Minibinder variants against a Rhodobacterales YdhG-like domain-containing protein

Target sequence: MARFDTHDAYLASLPDDQRAALETLRAQIRAAAPEADEMFSYGIPAFRVGPGKGPGKRPGKGKVLVGYAAMKQHCGFYVFEGDLVGRFADRLAAFSIAQGAVRFTPDHPIPAALVAQMVAARRAKIG

Starting binder: MRWYRRLSRRVRRRVRRFAREARRNGGVSFDALLAFLFSLYFEHPGEVDDDIMDRLWDLLEPLIND

Backbone model:
């Protein structure tokens, strides 16, 4: 399986439509959690909130926030909190969802407001 | 694999069952592997942390056939 050093390299490897859709999602995630660092986890591009950032934060433990991936027939948005996607199920009725995942296509992206809300909710849980 | 043997018997049994089923089916999709790893992560907090997830990914990703 191909491995990538950066989100830029990962996205450059994709067909044009998936690349454009995931670049948009990447930007939405960065806007919603500007302190998160880009990284890779479980073979997918992801975002981690590092330890010790901001007042009252404990050093030593970073947490994975969200991630994204291109699949053969769709794109995935992954939220690293098991019940969070389920809490948005009514608002995600037009999308196929699974535990921790929202599936979408370049022609039918997740609404920007929902991405921002899910990222913010996961970010708040990290503390 | 010392990290694997330190996992609980329940988690190891789930991994073995998943791998056996994947091999019987001629592999597993990338999406299905991620769904399985997330199930372990959310159902076994503290045991299946981010580091263990990466290690399980390395162990199981050769089963991907899509």
């Amino acid at each position: 399986m191909a491995r990538f050093d950066t989100h830029d390299a990962y996205l450059a490897s994709l067909p044009d439509d998936q690349r454009a859709a995931l670049e948009t999602l990447r930007a939405q995630i960065r806007a919603a959690a500007p302190e998160a660092d880009e990284m890779f986890s479980y073979g997918i591009p992801a975002f981690r909130v590092g330890p010790g950032k901001g007042p009252g934060k404990r050093p030593g433990k970073g947490k994975v926030l969200v991630g994204y991936a291109a699949m053969k027939q769709h794109c995935g948005f992954y939220v690293f909190e098991g019940d969070l996607v389920g809490r948005f199920a009514d608002r995600l009725a037009a999308f196929s969802i699974a535990q921790g995942a929202v599936r979408f296509t370049p022609d039918h992206p997740i609404p920007a407001a929902l991405v921002a809300q899910m990222v913010a909710a996961r970010r708040a849980k990290i503390g | 694999m010392r990290w694997y043997r330190r996992l609980s018997r329940r988690v190891r049994r789930r991994v073995r069952r998943f791998a056996r089923e994947a091999r019987r089916n001629g592999g597993v999709s990338f999406d299905a592997l991620l769904a399985f790893l997330f199930s372990l992560y959310f159902e076994h907090p503290g045991e299946v942390d981010d580091d263990i997830m990466d290690r399980l990914w390395d162990l199981l990703e050769p089963l991907i056939n899509d």

All structures and outcomes here were computed rather than measured, with each effect reflecting how a model rated the predicted interface.

1. L34I+A35E+W57F changed two binder helices. In helix 3, Leu34 lay against target Tyr78 and Ala35 had no lasting contact; in helix 4, Trp57 covered target Met1, Tyr42 and Gly43. Next to the starting design, the variant was predicted to bind better, and it was carried forward. Ile34 added target Met71, Glu35 formed a salt bridge with target Arg103, and Phe57 kept the tryptophan's partners. Extra packing and charge pairing may both have helped.

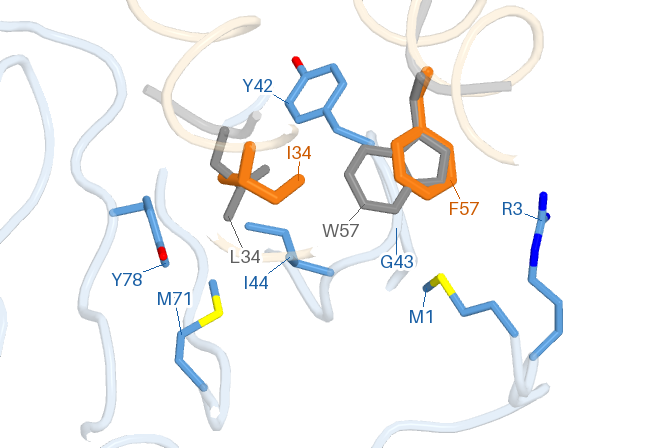
W57F and L34I near target Tyr42, Met71 and Tyr78, with old side chains gray, new ones orange and target residues blue. Only one of the repeated predictions is pictured each time, with dashes for its possible hydrogen bonds; some don't hold up in repeat predictions, and the text doesn't count them.

2. F42L+D50L+M53I replaced helix 3's Phe42, which spanned target Phe80, Glu81, Gly82, Gln99 and Gly100. In helix 4, Asp50 hydrogen-bonded to target Tyr42 and the Val64 backbone, and Met53 touched that tyrosine. According to the prediction, binding was far worse than for the best design so far. Ile53 kept its contact, but Leu42 reached only Phe80 and Glu81, and Leu50 could not hydrogen-bond; either loss could have mattered.

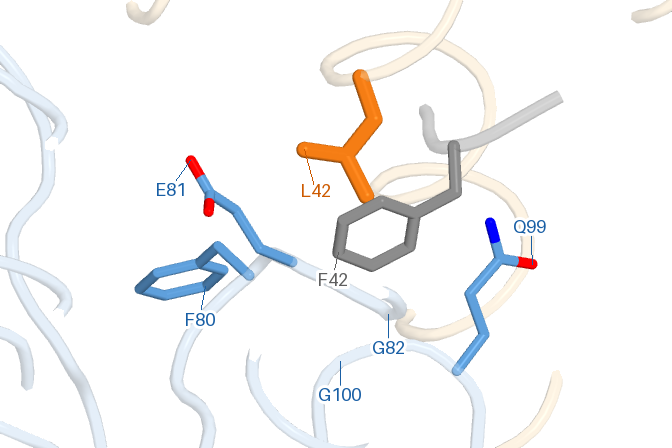
F42L beside target Phe80, Glu81, Gly82, Gln99 and Gly100.

3. D31S+F42M+D50A altered the same Phe42 and Asp50, plus Asp31, which rested on target Met71. What these mutations did to predicted binding was weaken it greatly. Ser31 still met Met71, but Met42 missed target Gln99 and Gly100 here, and Ala50 made only glancing contacts. The same two losses were plausible causes.

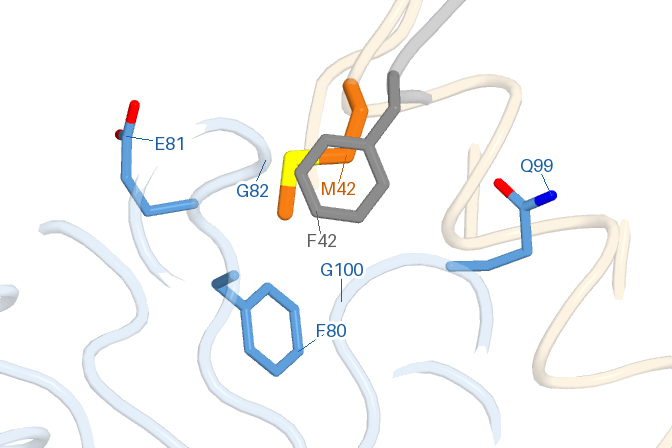
F42M with target Phe80, Gln99 and Gly100.

4. E35F+F42V+D50A removed Glu35's salt bridge to target Arg103 and again replaced Phe42 and Asp50. The combination sharply weakened modelled binding. Phe35 lay against target Ala98, Ala101 and Arg103, Val42 touched only Gly82, and Ala50 only Val64. The new packing apparently could not offset the lost coverage and polar bonds.

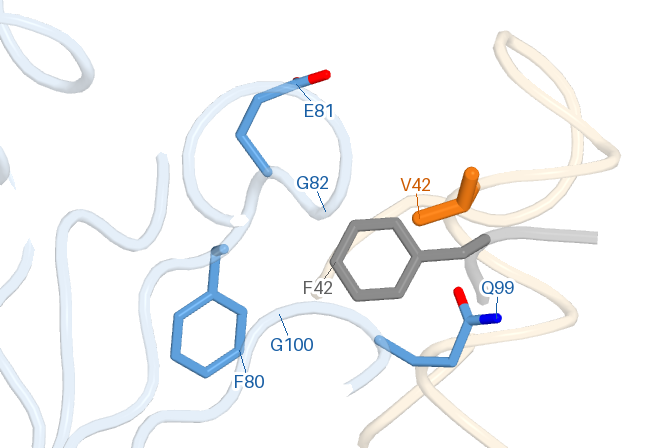
F42V near target Phe80, Gly82 and Gln99.

5. M53W+D54S+D58Q changed helix 4, where Met53 touched target Tyr42, Asp54 hydrogen-bonded to target Ser41 and the Tyr42 backbone, and Asp58 paired with target Arg3. With these applied, expected binding fell steeply. The model could not place the binder reliably, leaving the cause uncertain, though two interacting carboxylates had been removed.

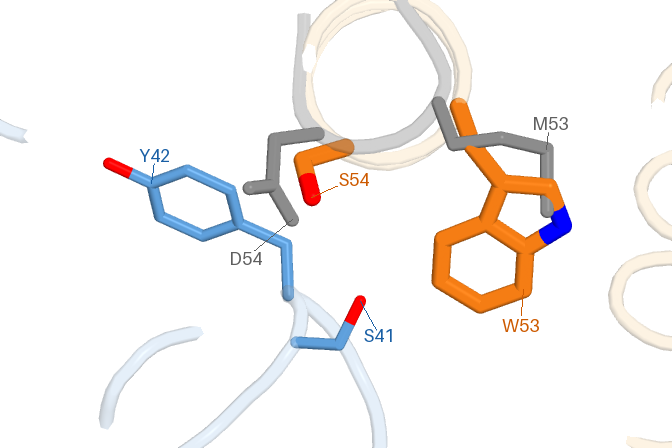
D54S and M53W beside target Ser41 and Tyr42.

6. D31W+I34M+F57T replaced Asp31 and Ile34, both against target Met71, and Phe57, over target Met1, Tyr42 and Gly43. The computed effect on target engagement was a large reduction. No dependable binding arrangement emerged. Bulk at 31 or the missing ring at 57 might have contributed.

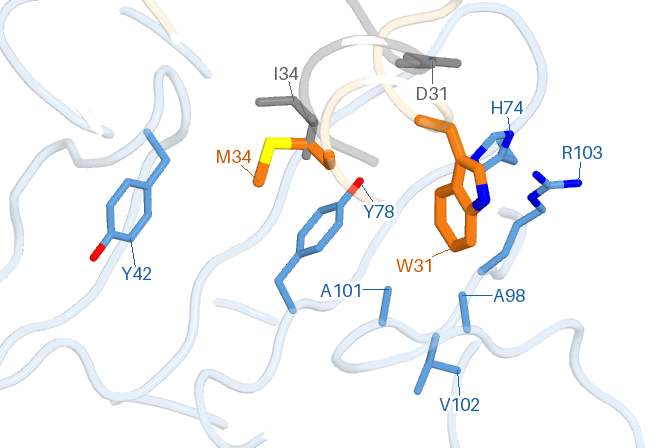
D31W and I34M near target Tyr42, His74, Tyr78 and Arg103.

7. E35V+F42Y exchanged the glutamate paired with target Arg103 and added a hydroxyl to the ring spanning target Phe80 and Gly100. Next to the best design so far, predicted binding was far worse. Val35 touched target Ala98 and Tyr42 of the binder met only target Asp83, while binder Asp31 took over the Arg103 bridge. The hydroxyl may have displaced the ring from its patch.

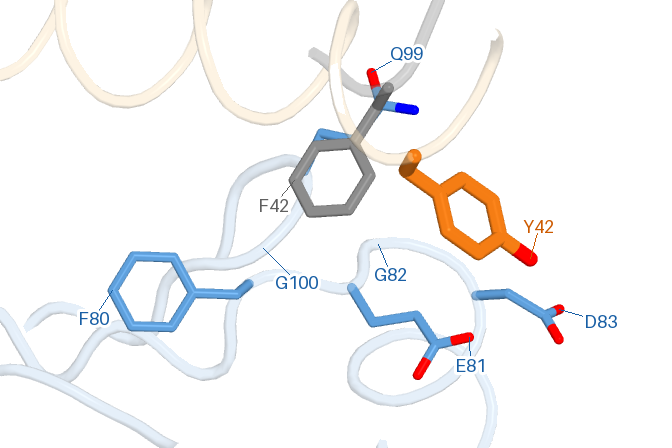
F42Y with target Phe80, Asp83 and Gly100.

8. Y41N+F42I+F57L removed three binder rings: Tyr41 and Phe42, both on target Phe80, and Phe57, over target Met1, Tyr42 and Gly43. According to the prediction, the variant bound much worse. Asn41 only grazed Phe80, Ile42 kept just Gly82 and Gln99, and Leu57 just Tyr42. The smaller side chains probably left too much surface uncovered.

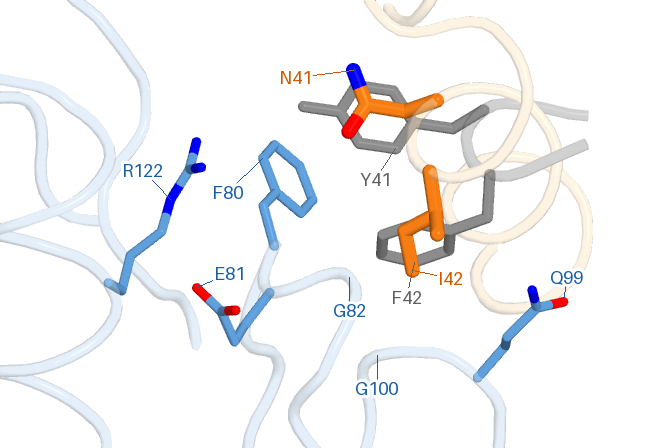
F42I and Y41N near target Phe80, Gly82 and Gln99.

9. F30Y+F42Y+F57L changed helix 3's Phe30, which lay on target Met1, Ile44 and Met71, along with Phe42 and Phe57. What this did to expected binding was weaken it severely. The binder's placement was uncertain, so contacts offered no explanation, although F42Y and F57L had each appeared in an earlier weaker variant.

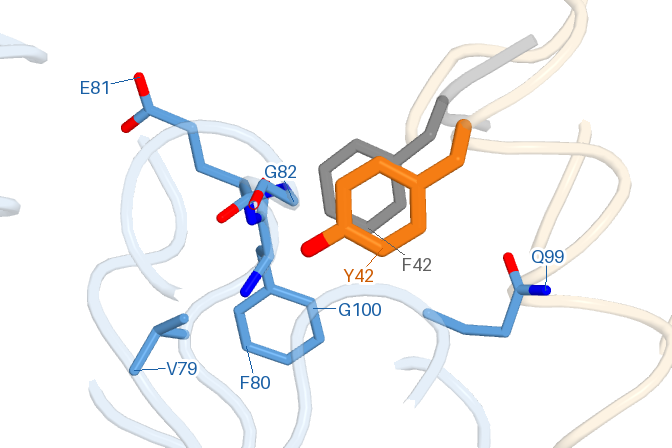
F42Y among target Val79, Phe80, Gln99 and Gly100.

10. F18A+F30R+S39D replaced that same Phe30, helix 2's Phe18, which had no persistent target contact, and Ser39, which brushed target Gln99. These mutations strengthened predicted binding, and the variant became the best design so far. Arg30 hydrogen-bonded to the target's Gly43 backbone, while Ala18 and Asp39 made no stable contacts. That bond may have outweighed the lost packing, which included Ile34's on target Tyr78, but indirect effects of the other mutations remained possible.

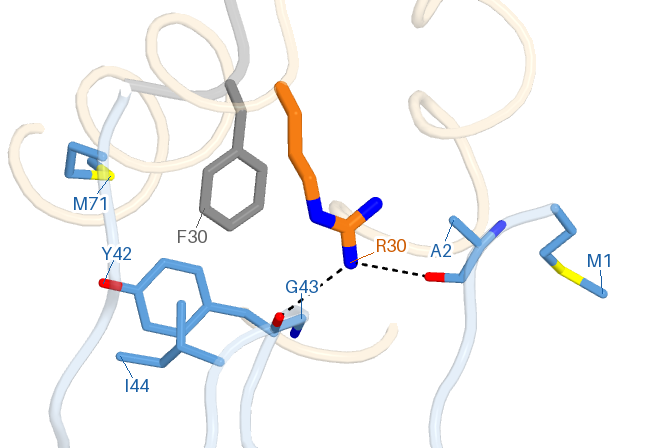
F30R near target Met1, Gly43, Ile44 and Met71.

11. E35K+D54F reversed the charge facing target Arg103 and replaced the aspartate bonded to the target's Tyr42 backbone. With both applied, modelled binding dropped far below that of the best design so far. No reliable complex was obtained. Lysine would likely repel Arg103, and phenylalanine could not supply the hydrogen bond.

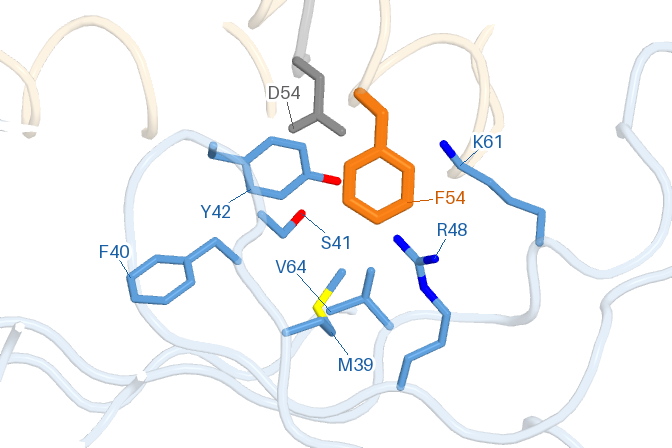
D54F beside target Ser41, Tyr42 and Lys61.

12. I34S+F42R+D54M replaced Ile34, now against target Tyr42, Ile44 and Met71; Phe42, now on target Glu81, Gly82, Gln99 and Gly100; and the backbone-bonded Asp54. The predicted effect on engagement was a steep decline. The model settled on no clear placement, though making two packing residues polar and a hydrogen-bonding residue nonpolar could each have been costly.

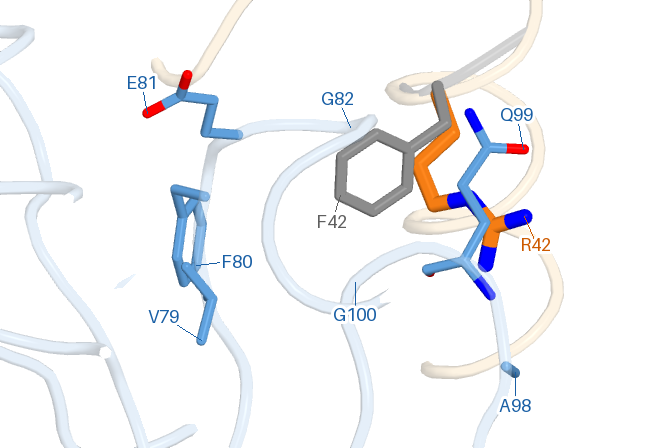
F42R near target Phe80, Glu81 and Gln99, with the variant overlaid on the earlier design's pose.

13. F38D+F42M changed Phe42 and, one turn earlier in helix 3, Phe38, which contacted target Tyr42, Tyr78, Phe80 and Gly100. Next to the best design so far, the variant was predicted to bind better, and it was carried forward. Asp38 touched only Tyr78, Met42 reached Phe80, Glu81, Gln99 and Gly100, and binder Glu43 gained a hydrogen bond to Gln99. F42M had missed Gln99 and Gly100 in variant 3, so context seemed to matter: removing the neighboring ring perhaps let the flexible methionine settle, and Asp50 was intact this time.

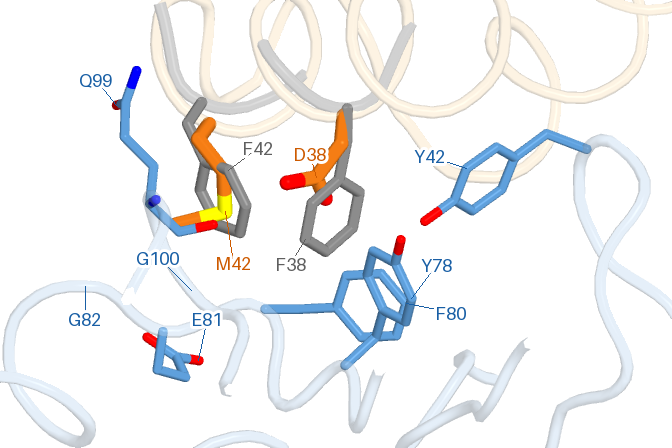
F42M and F38D with target Tyr78, Phe80, Gln99 and Gly100.

14. D51Y+M53L+D58K altered helix 4's Asp51 and Asp58, salt-bridged to target Lys61 and Arg3 respectively, and Met53, on target Tyr42. According to the prediction, binding was far weaker than for the best design so far. Leu53 kept its partner, but Tyr51 and Lys58 found none, and the binder shifted. Losing two acids opposite basic residues was the likely cause.

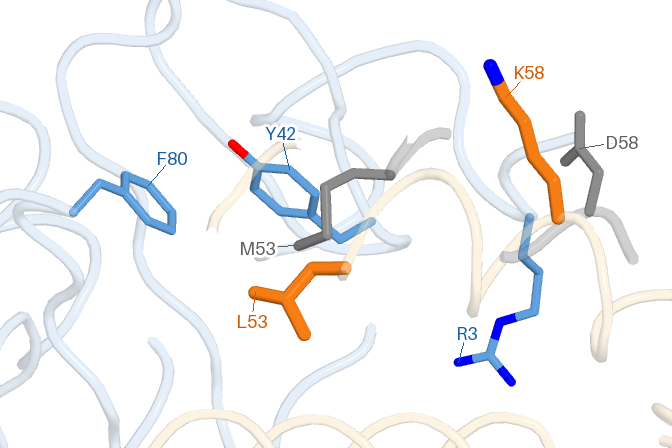
M53L and D58K near target Arg3 and Tyr42.

15. I34W+M42T+D54H replaced Ile34, against target Tyr42, Ile44 and Met71; Met42, between target Phe80 and Gly100; and Asp54, bonded to the target's Tyr42 backbone. What they did to computed binding was weaken it greatly. The binder adopted a different pose, in which Trp34, Thr42 and His54 hydrogen-bonded to target Tyr78, Arg103 and Tyr42, respectively. The new shapes probably did not fit the earlier arrangement.

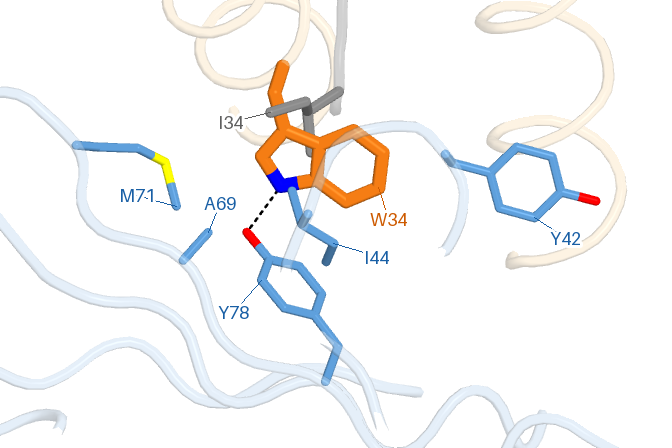
I34W among target Tyr42, Ile44, Met71 and Tyr78.

16. M53F+D54E enlarged two binder residues at target Tyr42, where Met53 made packing contact and Asp54 bonded to the backbone. The pair markedly weakened predicted binding. Both still touched the tyrosine, but the hydrogen bond vanished and the binder shifted, separating Asp31 from target Met71 and Lys72. Charge was unchanged, suggesting that side-chain length or bulk mattered.

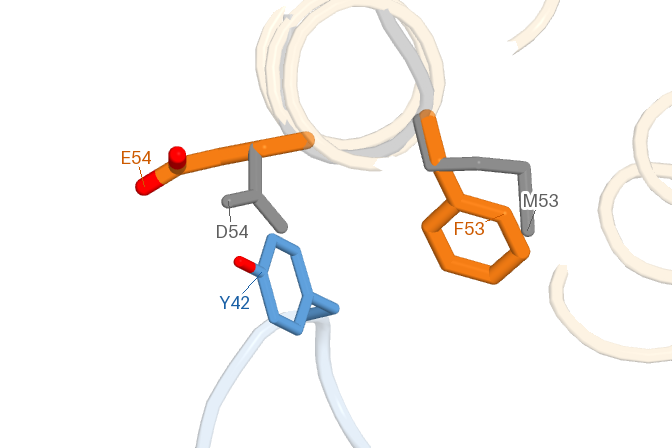
D54E and M53F at target Tyr42, with the old binder overlaid on the new pose.

The best design overall was variant 13, carrying F18A+F30R+L34I+A35E+F38D+S39D+F42M+W57F. Its interface was modelled confidently, and its predicted binding was far better than the starting design's.

Final binder: MRWYRRLSRRVRRRVRRAAREARRNGGVSRDALIEFLDDLYMEHPGEVDDDIMDRLFDLLEPLIND

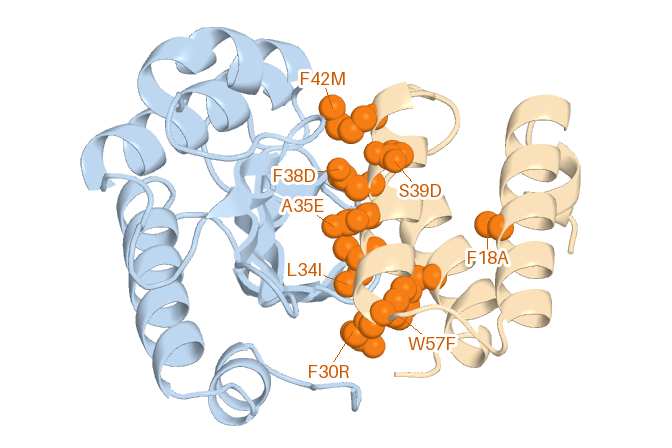
The final complex, with the target pale blue, the binder pale orange and side chains differing from the start as orange spheres.

The predictions favored the following features, although no mutation was tested alone. Target Tyr42 was surrounded by nonpolar binder residues: Ile34, Leu37, Met53 and Phe57. Binder Tyr41 lay on target Phe80, and position 42 favored a side chain reaching both target Gln99 and Gly100, either phenylalanine or, alongside Asp38, methionine. Rings at 30 and 38 were dispensable.

The predictions also favored binder acids opposite the target's basic residues: Glu35 at Arg103, Asp51 at Lys61, and Asp58 and Glu61 at Arg3. Binder Arg30, Asp31, Asp50 and Asp54 hydrogen-bonded to the target backbone at Gly43, Lys72, Val64 and Tyr42, respectively.

The predictions argued against replacing Asp50 or Asp54, the latter even with glutamate, and against reversing the charge at 35 or 58. They also disfavored variants with branched side chains, tyrosine or arginine at 42, bulky rings at 34 or 53, or no ring at 57.